# Substitutions in a minibinder against a bL12 C-terminal domain protein

The target is a vertebrate large ribosomal subunit protein bL12 C-terminal domain-containing protein.

Target sequence: MLNIPDMGMLQMAGASTRPAEGAAEADDEDVPLKLEKTHFTVRLTEIKGSDKVKLIKEVKACIPGINLVQAKKLVESLPQEIKANVVKEEAETLKASLEAAGGGVVVD

Starting binder: SMLKKLIKAILKKIAYRYIYRSLKKAMKKGPKAVKEAEDNGYEFWLDILGSDEEPEEVIREVKRELS

In silico complex, binder last:
């Protein structure tokens, strides 16, 4: 049982037990685990689309408590910070929404 | 051209009437409704006349007329 079966896995392919040893050793270093930055700032930097009104409405939707007058002023005085200290998922959602409305967005 | 200016003047008059009726109705309901009506009126103005026209003066005029 043990002689050949010692490797019962395995020894079929020719890449016997070594795969378990060699492969396992190189892996952890290739995986970037955590980066770290947990809070992001979303800035609107430019107007890329031709529909400024659409962007103004989206900015108003992204920032709670402002009205359309304030949103228009913000879009007219770029670059401006839309939201700070948000998690990555929220930052990406905001970026996607603003870009869909025709804005140039930076997340940092 | 002159035709486009006339169309804009007509659209401004339509927007003024819409905002006037909306604000008058909202004043019967209370301050929260008034804020909503102002914001909706601004949105309506932007949708019809674009961002190059400032509705703040019109909203101020409507509120003055209603007071």

All structures here are computer models, and every effect on binding is predicted from them rather than measured.

## Helices 2 and 3

Q: What does E56D, in the binder's helix 3, do to the starting design?

A: It is computed to be about neutral, so the start remains the running best. Binder E56 rests against target V69, which the shorter aspartate only grazes. That contact appears to be worth little.

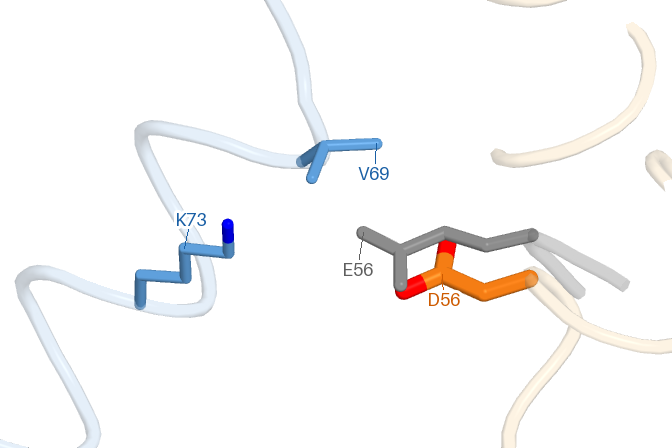
E56D beside target V69 and K73, with the old side chain gray, the new one orange and target residues blue. The close-ups each come from a single predicted structure, whose polar contacts are dashed; the description keeps to bonds found in a majority of the models.

Q: How does D39E+V58A compare with the start?

A: The pair is computed to be favorable and becomes the running best. On helix 2, E39 keeps the aspartate's contacts with target N67 and L68, including a hydrogen bond to the L68 backbone, but lacks its salt bridge to target K60 in this model. Position 58, on helix 3, has no lasting target contact either way. Elsewhere, binder E54 no longer sits near the like-charged target E76, and binder E56 leaves target V69. Reduced repulsion may help, but neither substitution can be credited alone.

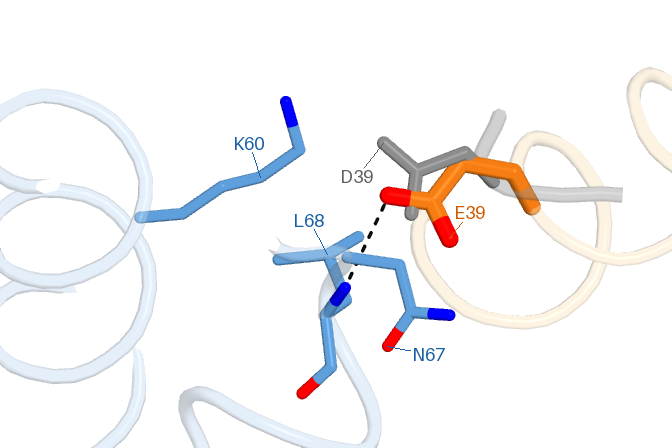
D39E with target K60, N67 and L68.

Q: What happens when D47E lengthens another aspartate on helix 2?

A: This mutant is computed to be strongly unfavorable and is dropped. D47 forms a salt bridge with target K57, whereas the E47 binder cannot be placed reliably on the target. Since the charge is unchanged, side-chain reach probably matters here.

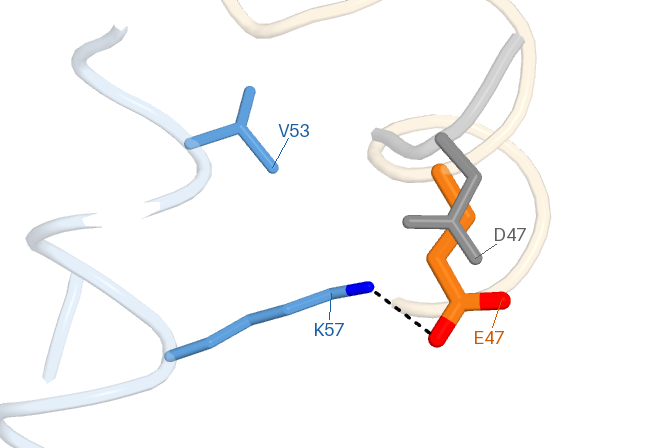
D47E with target V53 and K57.

Q: How does the binder respond to E43L, also on helix 2?

A: The computed effect is strongly unfavorable, so E43 stays. The glutamate lies against target K57 and L68 and pairs with the lysine's charge. Leucine could offer nonpolar contact but no salt bridge, which may be why no dependable binding arrangement emerges.

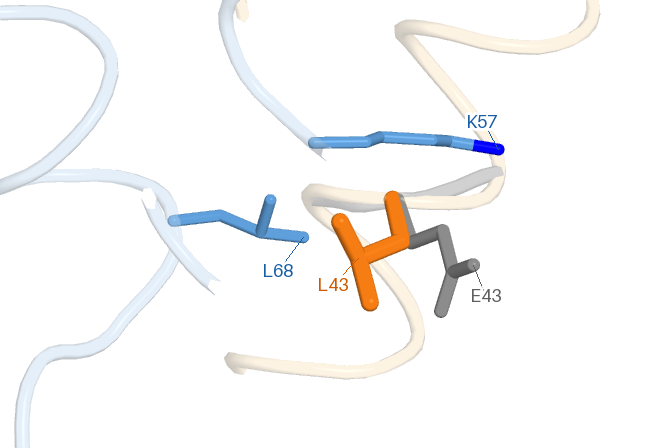
E43L, overlaid on the earlier design's pose, with target K57 and L68.

Q: What follows from trimming helix 3's glutamate with E56A?

A: Alanine is computed to be favorable and is carried forward. In the running best, E56 forms a salt bridge with target K72. A56 makes no persistent contact, while binder L46 gains one with K72. Releasing the lysine may let its hydrocarbon stem settle against the leucine, so losing a salt bridge need not be costly.

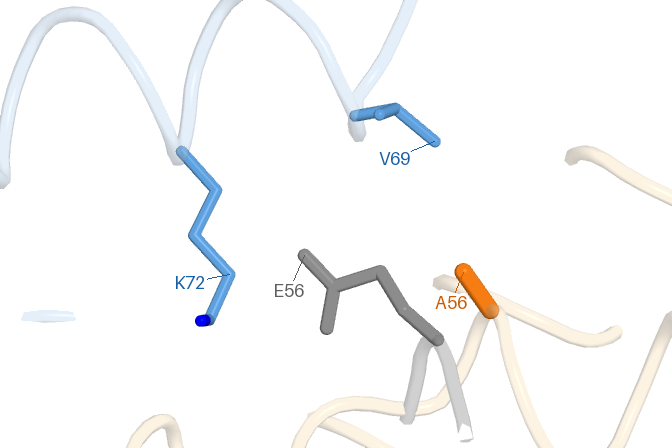
E56A with target V69 and K72.

## Helix 2 and the adjoining loop

Q: What is the effect of E39W+S51L, one on helix 2 and one in the loop?

A: Together they are computed to be strongly unfavorable, and neither is kept. In the running best, E39 reaches target K60 as well as N67 and L68. S51 touches target K52, and its backbone hydrogen-bonds to target K72. The mutant's placement is uncertain. Lost charge or added bulk at either site could be responsible.

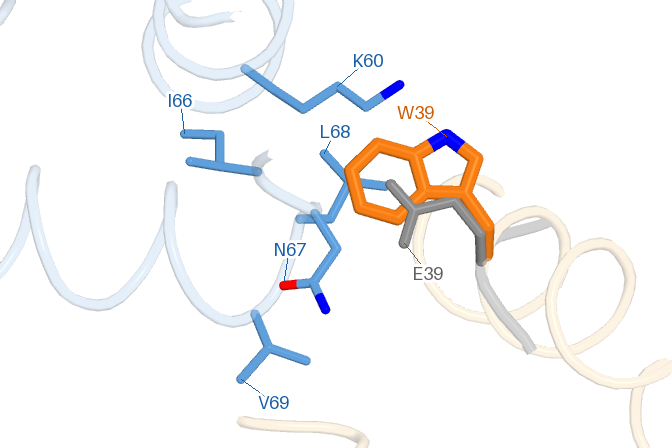
E39W, overlaid on the earlier design's pose, with target K60, I66, N67, L68 and V69.

Q: How does helix 2 fare with E39Q+Y42A+E43S?

A: The triple mutant is computed to be highly unfavorable and is set aside. It removes the acids that pair with target K60 and K57, along with the ring lying against target L68, V69 and K72. No trustworthy complex results, and the three losses cannot be weighed separately.

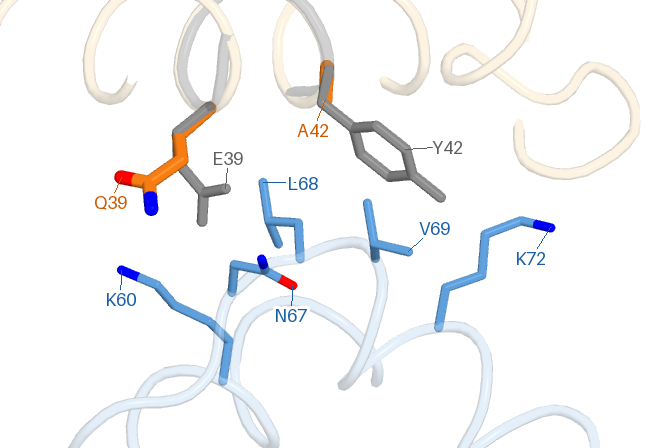
E39Q and Y42A, overlaid on the earlier design's pose, with target K60, N67, L68, V69 and K72.

Q: What does S51A do in the loop?

A: It is computed to be favorable and joins the running best. Alanine keeps the contact with target K52, although the backbone hydrogen bond to target K72 disappears and binder E54 again approaches target E76. These contacts do not explain the gain, though a small nonpolar group may suit the lysine's stem better than a hydroxyl does.

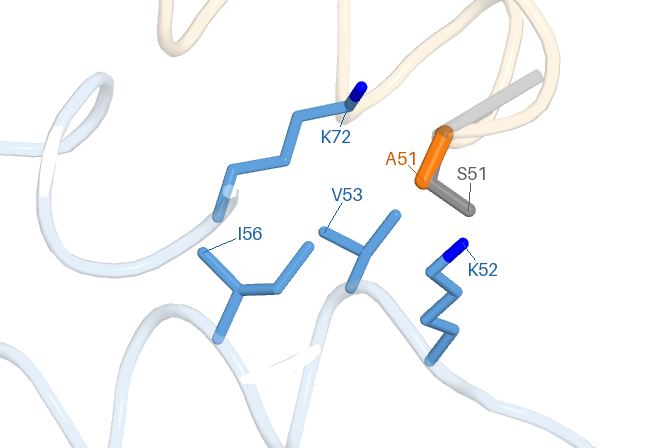
S51A with target K52, V53, I56 and K72.

## On and off the helix 2 contact face

Q: What comes of Y20R+E38V, on helices 1 and 2 respectively?

A: The outcome is computed to be strongly unfavorable, leaving the running best unchanged. Neither position touches the target consistently, before or after, so contacts offer no explanation. Valine is a poor helix former and might unsettle the neighboring E39, but the pair does not isolate that effect.

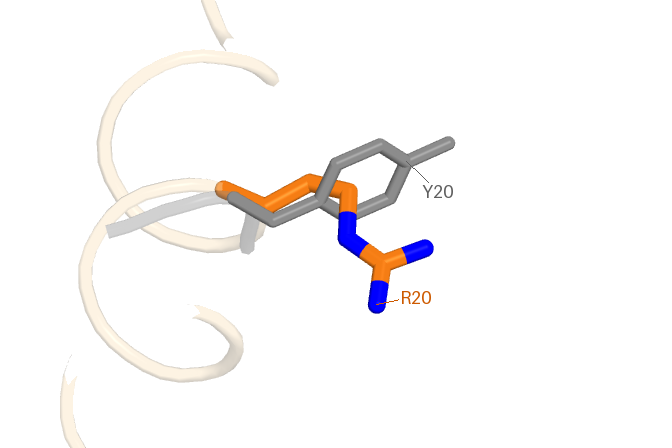
Y20R, with no target residue near enough to draw.

Q: Where does E43R+A51L+E54P leave the design?

A: Computed to be highly unfavorable, this mutant is discarded, and its position on the target is unresolved. Arginine puts a positive charge where E43 pairs with target K57, leucine adds bulk beside target K52, and proline removes the loop's salt bridge to target K72 while restricting the backbone. Any of these could contribute.

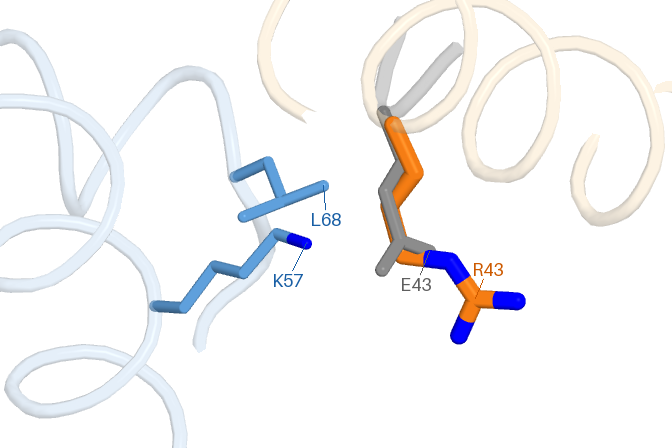
E43R, overlaid on the earlier design's pose, with target K57 and L68.

Q: What happens when Y42F removes a hydroxyl from helix 2?

A: The substitution is computed to be strongly unfavorable, so tyrosine stays. Phenylalanine touches the same target residues, L68, V69 and K72, so the contacts leave the loss unexplained. The hydroxyl seems to matter, perhaps because a polar ring edge suits the surroundings of K72.

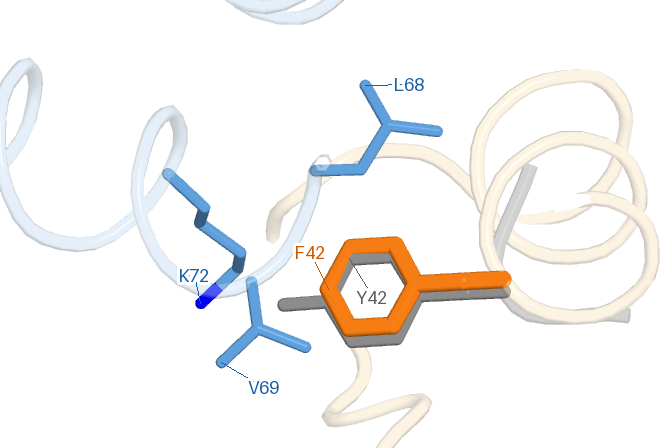
Y42F with target L68, V69 and K72.

Q: How does L46I+E54Y, spanning helix 2 and the loop, turn out?

A: This pair is computed to be very unfavorable and is not retained. L46 nestles against target V53 and K72, and E54 forms a salt bridge with that same lysine. The mutant has no reliable fit. Tyrosine would relieve repulsion from target E76, but the lost bridge or isoleucine's branching near the backbone may outweigh that.

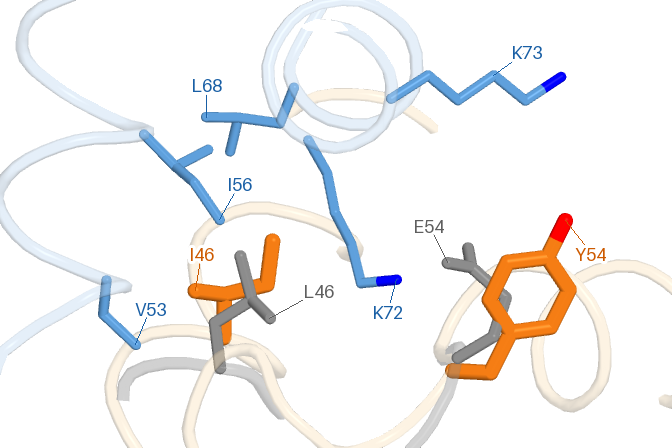
L46I+E54Y with target V53, I56, L68, K72 and K73.

Q: What is the result of Y42F+E43D+G50I?

A: The combination is computed to be strongly unfavorable, and the running best stands. No well-defined complex is predicted. Aspartate shortens the reach toward target K57, and isoleucine replaces a flexible loop glycine that just brushes target V53. Y42F is already costly alone, so the other two cannot be judged.

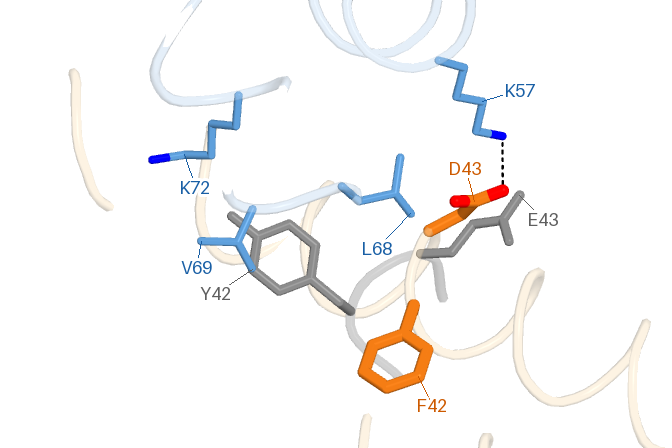
E43D and Y42F with target K57, L68, V69 and K72.

Q: How does the loop respond to A51M?

A: Methionine is computed to be highly unfavorable, and alanine remains. A51 sits against target K52, while the M51 binder finds no convincing placement. Limited room is a reasonable inference, since serine and alanine are accommodated and both mutants containing L51 also fare badly.

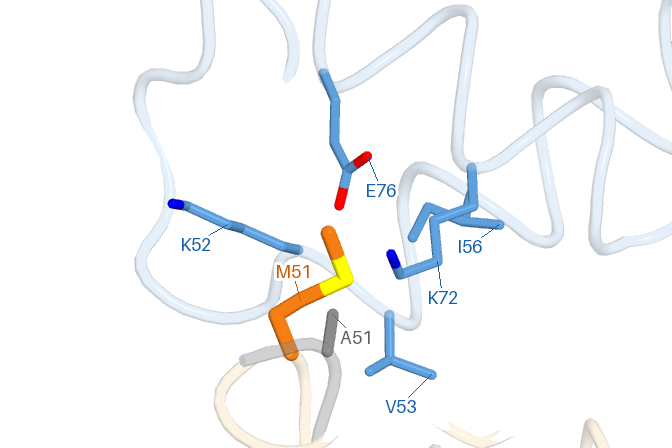
A51M with target K52, V53, I56, K72 and E76.

Q: What does E39L+Y42V do on helix 2?

A: Its computed effect is strongly unfavorable, and it is dropped. Leucine's side chain cannot replace the glutamate's hydrogen bond to the target L68 backbone, and valine offers target L68, V69 and K72 much less surface than tyrosine. Either loss could explain why the mutant cannot be positioned with any certainty.

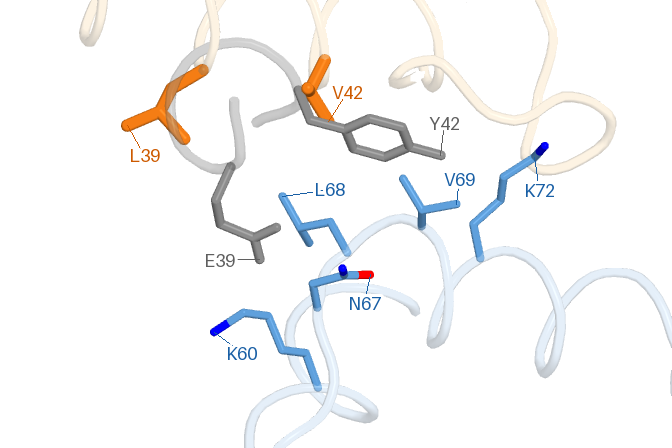
E39L+Y42V with target K60, N67, L68, V69 and K72.

Q: How does helix 1 fare with L3M+L11K+Y20R?

A: The trio is computed to be favorable and becomes the running best. None of these positions holds a target contact before or after, so any benefit is presumably indirect. Y20R is tolerated in this company, which casts suspicion on E38V in the earlier pair without settling the matter.

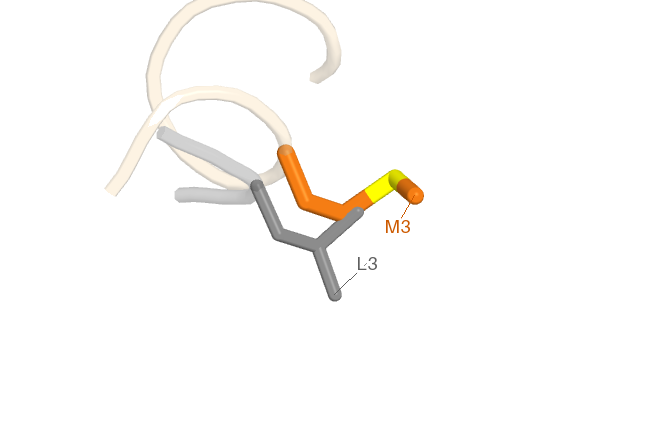
L3M, with no target residue near enough to draw.

## The whole interface

The overall best carries L3M+L11K+Y20R+D39E+S51A+E56A+V58A. It is computed to be far more favorable than the start, and its interface is predicted with confidence.

Final binder: SMMKKLIKAIKKKIAYRYIRRSLKKAMKKGPKAVKEAEENGYEFWLDILGADEEPAEAIREVKRELS

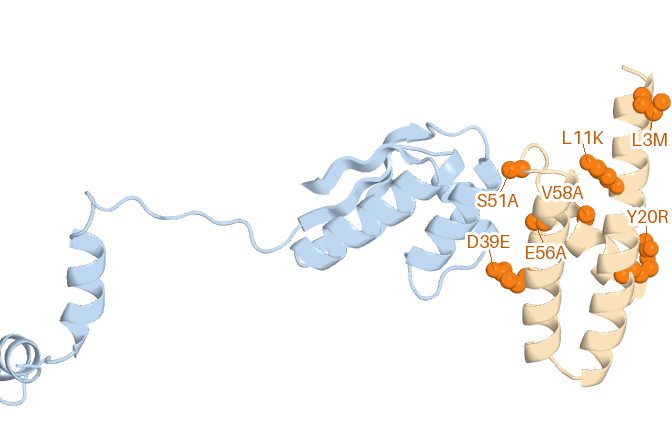
The final complex, with the target pale blue, the binder pale orange and side chains that differ from the start as orange spheres.

The predictions favor a helix that meets this target's lysines with acids and covers the nonpolar patch between them. On the binder, that means glutamate at 39 for target K60 and the L68 backbone, glutamate at 43 and the shorter aspartate at 47 for target K57, and a loop glutamate at 54 for target K72, though E54 is never changed alone. Binder Y42, hydroxyl included, covers target L68, V69 and K72, while binder L46 meets target V53 and K72. Alanine is preferred at binder positions 51 and 56.

The predictions argue against removing the acid at 43, lengthening the one at 47, replacing Y42 or putting a large side chain at 51. Even substitutions as conservative as D47E and Y42F are expected to weaken binding greatly.